Mutating a minibinder against the flagellar rod protein FlgC

The target was FlgC from a Planctomycetota bacterium, a component of the rod in the flagellar basal body.

Target sequence: MPDALFGGFDISSSAMSAERLRMTVAAENLANADSTRRLANGLPYARQRVVFSSELDQAGQLTGKVLSEVVASPRYDNRHDPTHPDADANGVVTSSAIDPILEMVDLMTASKSYDANANASRGLLRMHESALRLGEIQG

The binder was a helical minibinder of 94 residues.

Starting sequence: MSRRERRLRRELRRRLREISEIFRRAGIPERESRHYIRILAAIGSGEGLSPLVVEILIPVLRFLLVDSGISEETVEFILDTILELRRRARRARR

Here is the predicted structure of the unmutated complex.
């Protein structure tokens, strides 16, 4: 009986850590959307995603913990932008394949799950409003 | 790259190392710290990141850092430092 309650407590704590990591990874992806800056390995930022799994003990039993792992999805987009300082000889700029709207949705989803502060939600609303205005002016 | 831009990048790297040590002393796991440092670096570089996106990222990062155990005063110092470097980096581009 207490094992299920105690295990439930572990699951709740692990889920909160997982959602915080999800917020962090979405924020990092958003911060690097359209980034062409090379990291220490010489490549542009690669979009990251969080993969969840259940922890098993040595006997193969669920411990009640949710493991999280950040994995890279090295996909890149090319766009023609000959005025960009990182454009190649053909005017092509290579950047991470990141859709900032989708990352914002990930932030909103994770923040709701983690009971994130109102400032994060307020910032997302302003982003939606500005995106709508940019679309009207010419996107 | 201009001489001013190179100086600002060196200053940004120095500040990020200082901030990384703050995270380490606060007990933040290294994996988590790397994510925060990458976000801060992206903001502070002033490259390719619209002001609207920064307005979204700052509150999220503030929340995450405070939740990680860093005092609100220290978090505000970190964010103010990075935002100042961002402003200088954007001004240095013409």
């Amino acid at each position: 009986m207490p094992d299920a309650l105690f295990g439930g407590f572990d699951i709740s704590s692990s889920a909160m850590s997982a959602e915080r990591l999800r917020m962090t990874v979405a924020a990092e992806n958003l911060a690097n959307a359209d980034s062409t800056r090379r990291l220490a390995n010489g490549l542009p930022y690669a979009r990251q995603r969080v993969v969840f799994s259940s922890e098993l003990d040595q006997a193969g039993q669920l411990t009640g913990k949710v493991l999280s792992e950040v994995v890279a999805s090295p996909r890149y987009d090319n766009r023609h932008d000959p005025t960009h300082p990182d454009a190649d000889a053909n005017g092509v700029v290579t950047s991470s394949a990141i859709d900032p709207i989708l990352e914002m949705v990930d932030l909103m989803t994770a923040s709701k799950s983690y009971d994130a502060n109102a400032n994060a939600s307020r910032g997302l609303l302003r982003m939606h409003e500005s995106a709508l205005r940019l679309g009207e002016i010419q996107g | 790259m201009s001489r001013r831009e190179r100086r600002l990048r060196r200053e940004l790297r120095r500040r990020l190392r200082e901030i990384s040590e703050i995270f380490r002393r606060a007990g933040i796991p290294e994996r988590e710290s790397r994510h925060y440092i990458r976000i801060l670096a992206a903001i502070g570089s002033g490259e390719g990141l619209s002001p609207l996106v920064v307005e979204i990222l700052i509150p999220v990062l503030r929340f995450l850092l405070v939740d990680s155990g860093i005092s609100e005063e220290t978090v505000e110092f970190i964010l103010d430092t990075i935002l100042e470097l961002r402003r200088r980096a954007r001004r240095a581009r013409r």

The site on FlgC was mostly helical. It included the stretch from Arg20 to Asn32, helical residues between Met104 and Leu134, and a short piece of strand from Ser68 to Val70. The binder faced it with its second and third helices and the loop between them. All structures and binding effects here were evaluated in silico, and none was measured. Each trial was made from, and compared with, the best design up to that point, called the working design.

1. Asparagine in place of His35 and tyrosine in place of Pro59 likely made a poorer binder than the working design. His35 had rested against the target's Thr24 and Val70 and hydrogen-bonded to Glu28, whereas asparagine kept only Thr24. Tyr59 hydrogen-bonded to the backbone of the target's Asn119 and reached Ala120, Leu124 and Met127. The losses at 35 may have outweighed those gains, but neither mutation was tested alone.

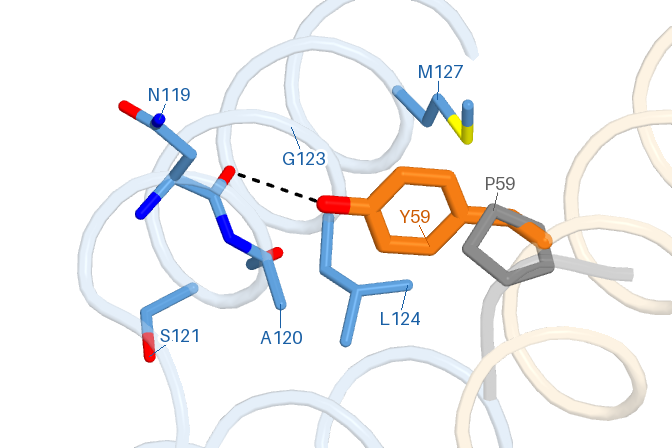
Tyrosine in place of Pro59 near the target's Asn119, Ala120, Leu124 and Met127, with the old side chain gray, the new one orange and target residues blue. Throughout, dashed lines are the polar contacts of just the one model drawn; the description keeps to bonds found in a majority of the models.

2. Given tyrosine in place of Phe63 and asparagine in place of Asp67, the variant was expected to fall far short of the working design. Phe63 had lain against the target's Met23, Tyr114, Ala116 and Asn117, while Asp67 had a salt bridge to Arg20 and a hydrogen bond to Tyr114. The binder moved to a different pose, with both new residues near the target's Gln138. The added hydroxyl, the lost charge or both could have been responsible.

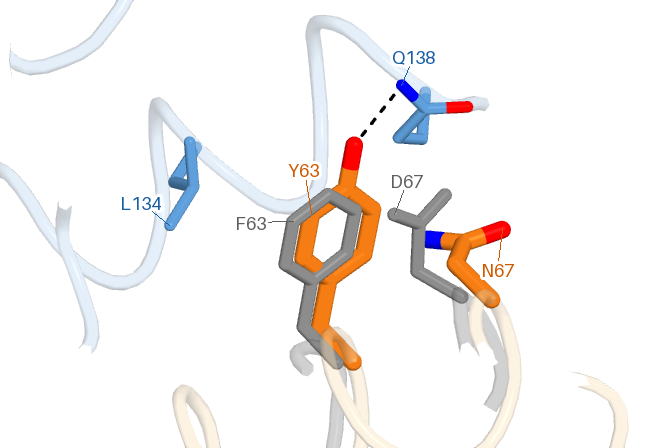
Tyrosine in place of Phe63 and asparagine in place of Asp67, with the old binder laid onto the new pose by the target's Leu134 and Gln138.

3. With arginine in place of Glu55, the modelled interaction was roughly preserved. The salt bridge to the target's Arg126 disappeared, and the arginine only grazed Ser130. That even a charge reversal was tolerated suggested this ion pair contributed little.

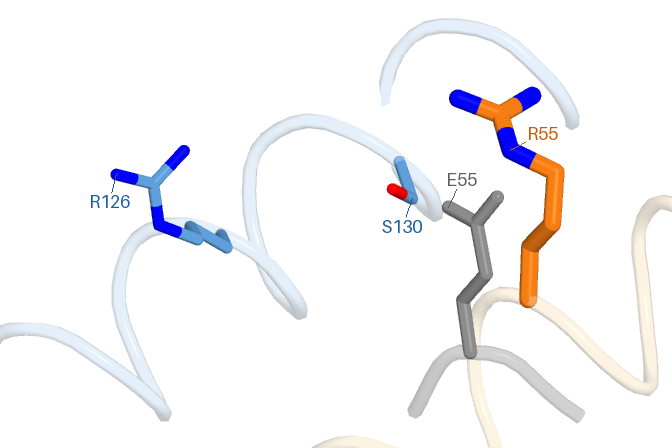
Arginine in place of Glu55, with the target's Arg126 and Ser130.

4. When the binder carried arginine in place of Leu52, its predicted affinity fell. Leucine had sat against the target's Ser130, while the longer arginine reached Leu134 and Ile137. A charged group may have been unwelcome beside those hydrophobic residues and close to the target's own arginines.

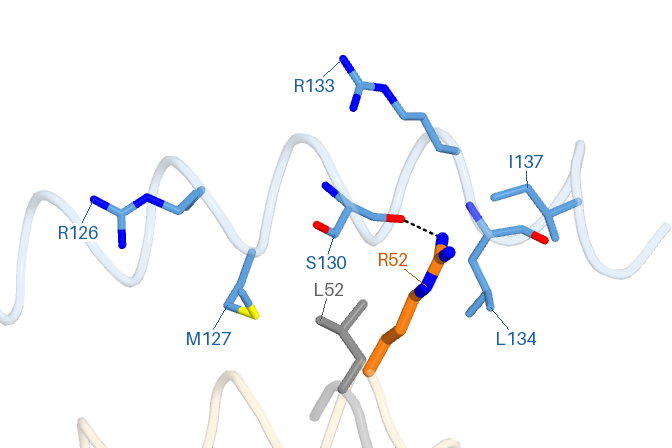
Arginine in place of Leu52, with the target's Arg126, Ser130, Arg133, Leu134 and Ile137.

5. For valine in place of Ile39, expected binding was much weaker than the working design's. Isoleucine had fitted against the target's Ala27 and Glu28, and the variant could not be placed reliably on the target. Valine is just one carbon smaller, so the full reach of isoleucine was probably needed to meet a surface as low as an alanine.

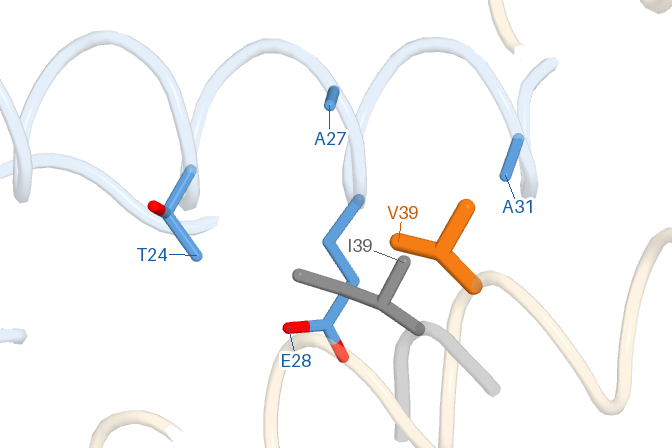
Valine in place of Ile39, with the target's Thr24, Ala27, Glu28 and Ala31.

6. Tryptophan in place of Ala42 and serine in place of Asp67 likely made a far poorer binder. No convincing complex emerged. Ala42 had touched the target's Ala31, where an indole ring might not fit, and serine could not reproduce the salt bridge from Asp67 to the target's Arg20. Either change might have been enough.

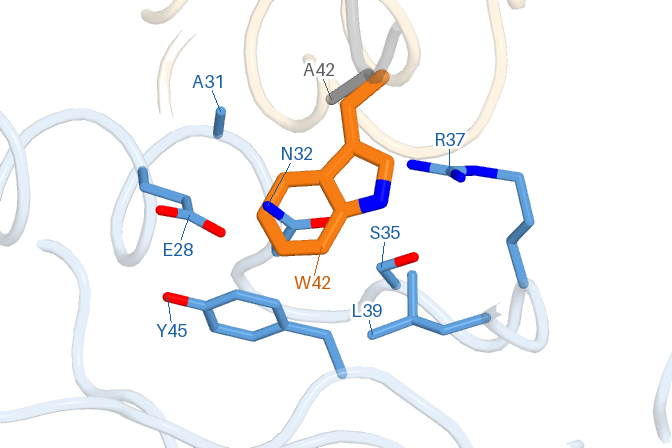
Tryptophan in place of Ala42, laid onto the earlier pose near the target's Ala31, Asn32 and Arg37.

7. Given threonine in place of Tyr36 and serine in place of Leu52, the variant was expected to roughly equal the working design. Tyr36 had hydrogen-bonded to the target's Arg20 and leaned on Thr24, which threonine merely brushed. Ser52 made no lasting contact. Both original side chains thus seemed dispensable, and the arginine in trial 4 had probably cost more through what it added than through the loss of leucine.

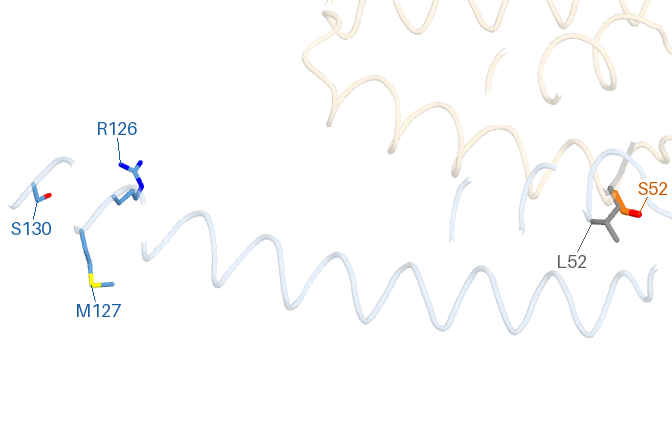
Serine in place of Leu52, with the target's Arg126, Met127 and Ser130.

8. With lysine in place of Glu47 and alanine in place of Leu57, the modelled interaction was greatly weakened. The binder's position became uncertain. Glu47, in the loop, had only skimmed the target's Arg37, but Leu57 had covered Ala27, Leu30 and Ala31. Emptying that hydrophobic contact seemed the likelier cause, although repulsion between lysine and Arg37 could have contributed.

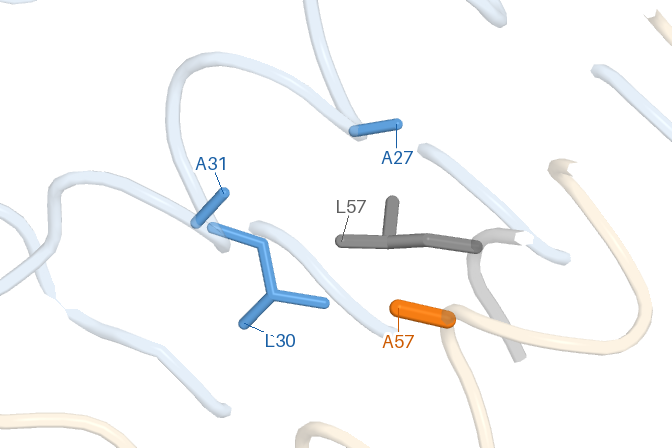
Alanine in place of Leu57, with the target's Ala27, Leu30 and Ala31.

9. When the binder carried threonine in place of Glu32, its predicted affinity fell sharply. Glu32 had formed a salt bridge with the target's Arg20, and the variant found no dependable binding position. Threonine is short, neutral and less suited to a helix, so charge, reach and local structure might all have mattered.

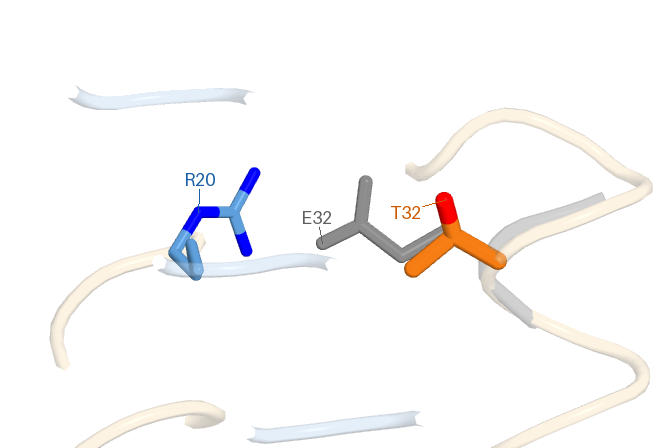
Threonine in place of Glu32, laid onto the earlier pose beside the target's Arg20.

10. For tyrosine in place of Arg31, expected binding was on par with the working design's. Arginine had hydrogen-bonded to the backbone of the target's Ser68. Tyrosine lay against Ser14 instead, and the binder's Glu32 picked up a contact with the target's Met16. Either the hydrogen bond was worth little or the new packing made up for it.

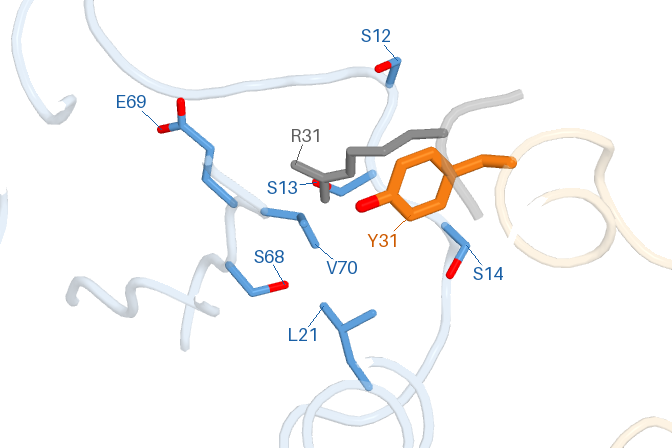
Tyrosine in place of Arg31, with the target's Ser14, Ser68, Glu69 and Val70.

11. Tyrosine in place of Arg38 likely made a much poorer binder. Arginine had both lain along the target's Glu28 and formed a salt bridge with it, and the variant gave no trustworthy pose. A rigid, neutral ring presumably could not replace a flexible cation opposite this carboxylate.

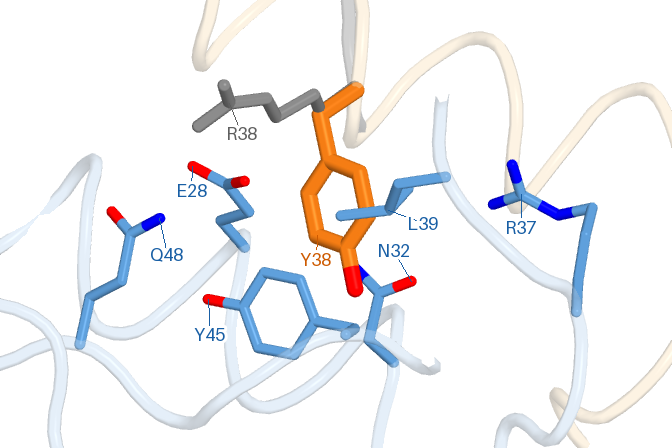
Tyrosine in place of Arg38, laid onto the earlier pose near the target's Glu28, Asn32 and Arg37.

12. Given phenylalanine in place of Leu64, the variant was expected to bind far less well than the working design. Leucine had nestled among the target's Arg20, Met23 and Thr24, and with phenylalanine the placement was unreliable. Both side chains are hydrophobic, which pointed to shape or size as the problem.

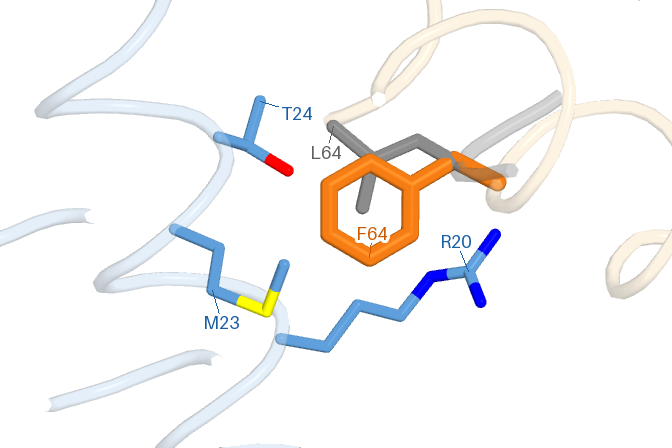
Phenylalanine in place of Leu64, with the target's Arg20, Met23 and Thr24.

13. With glutamine in place of Glu32, the modelled interaction was weakened. The salt bridge to the target's Arg20 was gone, and the binder adopted another pose in which Gln32 lightly met the target's Asp34, Ser35 and Thr36. Glutamine has nearly the shape of glutamate, so this result and the threonine one together implicated the negative charge.

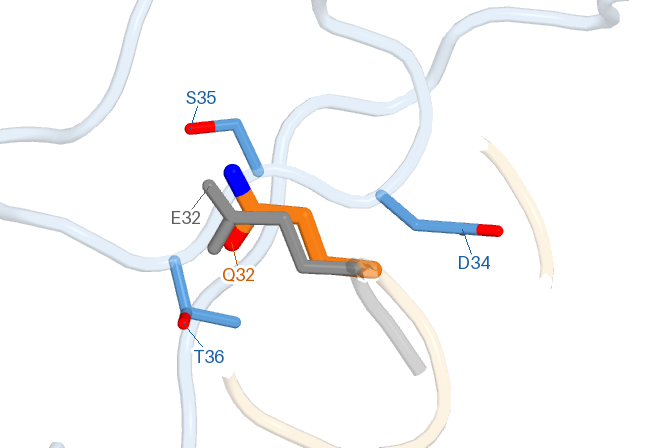
Glutamine in place of Glu32, with the old binder laid onto the new pose by the target's Asp34, Ser35 and Thr36.

14. When the binder carried isoleucine in place of Phe63 and methionine in place of Leu64, its predicted affinity dropped steeply. No well-defined complex was found. The original pair had jointly covered the target's surface around Met23, from Thr24 across to Tyr114. Hydrophobicity alone was apparently insufficient there, though the loss could not be assigned to one mutation.

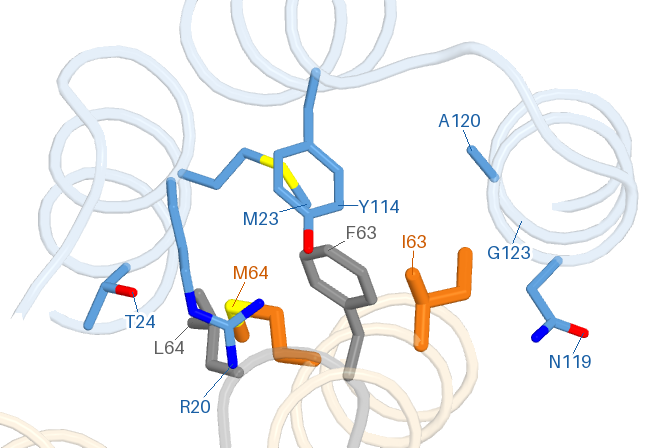
Isoleucine in place of Phe63 and methionine in place of Leu64, with the target's Arg20, Met23, Thr24 and Tyr114.

15. For phenylalanine in place of Ala42 and methionine in place of Leu64, expected binding was far weaker than the working design's. The pose was again unresolved. A ring at 42 may have crowded the target's Ala31, and methionine may have fitted Met23 and Thr24 less well than branched leucine. Each resembled a change in an earlier unfavorable pair, so both remained suspect.

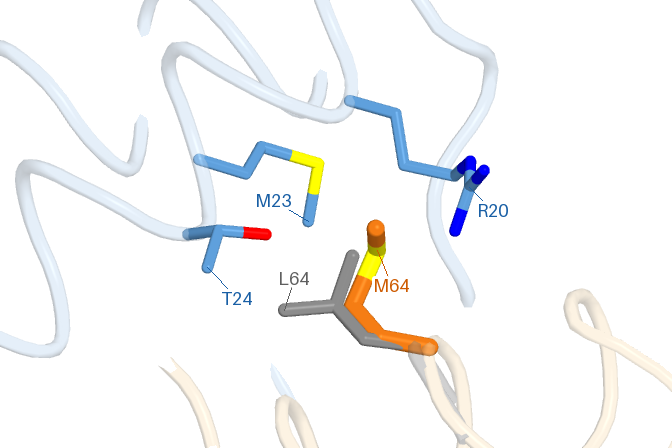
Methionine in place of Leu64, laid onto the earlier pose by the target's Arg20, Met23 and Thr24.

16. Serine in place of Pro59 likely made a better binder than the working design. Proline had contacted the target's Asn119, while serine only just reached Gly123 and Arg126, so the contacts did not explain the gain. Restoring a backbone NH with a small side chain may have let the third helix sit more comfortably. The tyrosine in trial 1 also restored that NH, but came with extra bulk and a second mutation. The Ser59 variant became the working design.

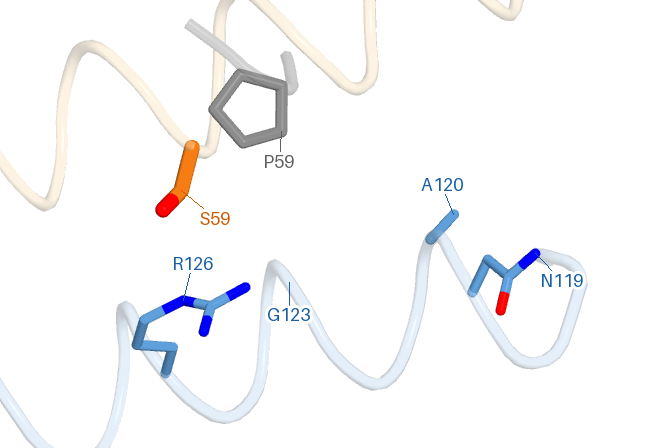
Serine in place of Pro59, with the target's Asn119, Ala120, Gly123 and Arg126.

17. Given phenylalanine in place of Leu57, the variant was expected to fall well short of the new working design. Leucine's fit against the target's Ala27, Leu30 and Ala31 gave way to an ill-defined pose. Taken with the alanine in trial 8, this suggested a space with little tolerance for either larger or smaller side chains.

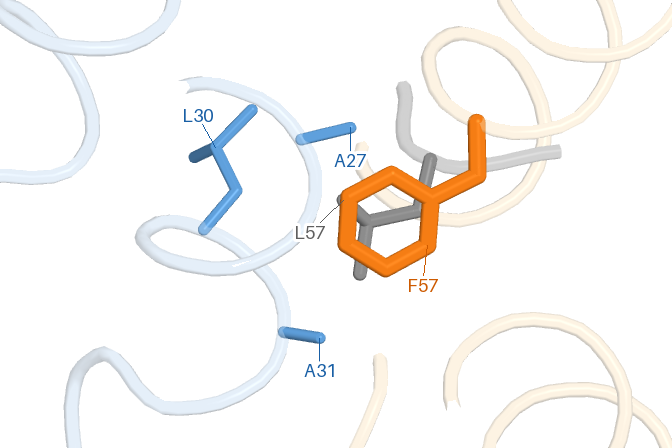
Phenylalanine in place of Leu57, with the target's Ala27, Leu30 and Ala31.

18. With prolines in place of Glu30 and Ala42, the modelled interaction was strengthened. The binder's position 30 had no persistent target contact before or after. Pro42 kept alanine's contact with the target's Ala31, and the binder's Arg38 gained a hydrogen bond to the target's Asn32 involving the backbone. The prolines may have shaped the second helix favorably, and Pro42 was compact where the earlier aromatics were not, but their contributions could not be separated. Both were carried into the working design.

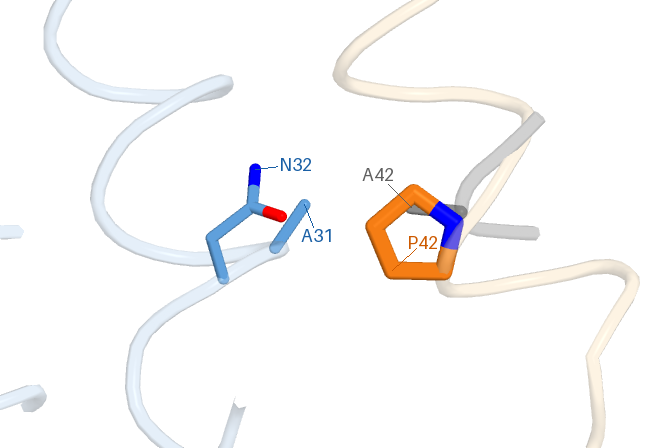
Proline in place of Ala42, with the target's Ala31 and Asn32.

19. When the binder carried phenylalanine in place of Leu49 and isoleucine in place of Leu57, its predicted affinity fell. Phe49, in the loop, kept the contact with the target's Ala31 and added Asp34. Ile57 held Leu30 and Ala31 but lost Ala27. That gap fitted a preference for leucine's shape at 57, although the ring next to an aspartate might also have been costly.

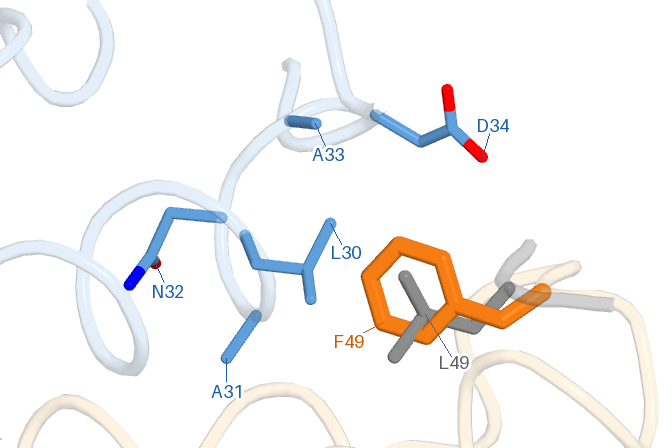
Phenylalanine in place of Leu49, with the target's Leu30, Ala31 and Asp34.

The best design overall came from trial 18, with proline in place of Glu30, proline in place of Ala42 and serine in place of Pro59. It was predicted to bind far better than the starting design, with a confidently modelled interface.

Final sequence: MSRRERRLRRELRRRLREISEIFRRAGIPPRESRHYIRILAPIGSGEGLSPLVVEILISVLRFLLVDSGISEETVEFILDTILELRRRARRARR

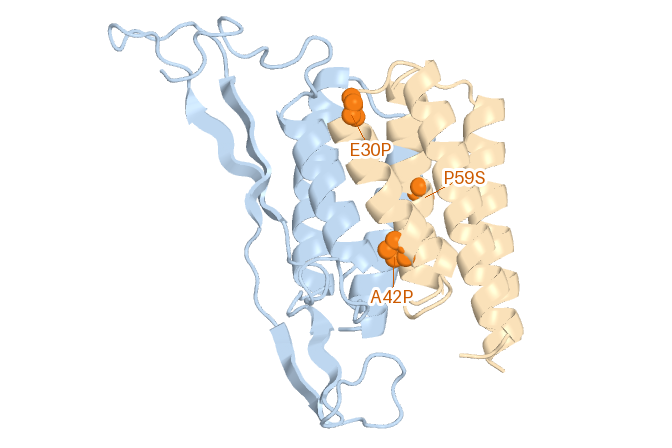
The whole final complex, with the target pale blue, the binder pale orange and the side chains that differ from the start as orange spheres.

The predictions favored a closely fitted hydrophobic center flanked by matching charges. On the binder, that meant isoleucine at 39 and leucine at 57 against the target's patch of Ala27, Leu30 and Ala31, and leucine at 64 by Thr24. The target's Arg20 called for glutamate at binder position 32, and its Glu28 for arginine at 38. The binder's Phe63 and Asp67, both facing the target's Tyr114, and His35 by Thr24 also looked worth keeping, although they were changed only in pairs.

Away from those anchors, the predictions favored serine over proline at binder position 59, and prolines at 30 and 42 as a pair. Positions 31, 36 and 55 tolerated the replacements tried, and 52 accepted serine but not arginine. The changes to avoid were removing the charge at 32 or 38, shortening Ile39, and putting aromatic rings at 57, 64 and probably 42.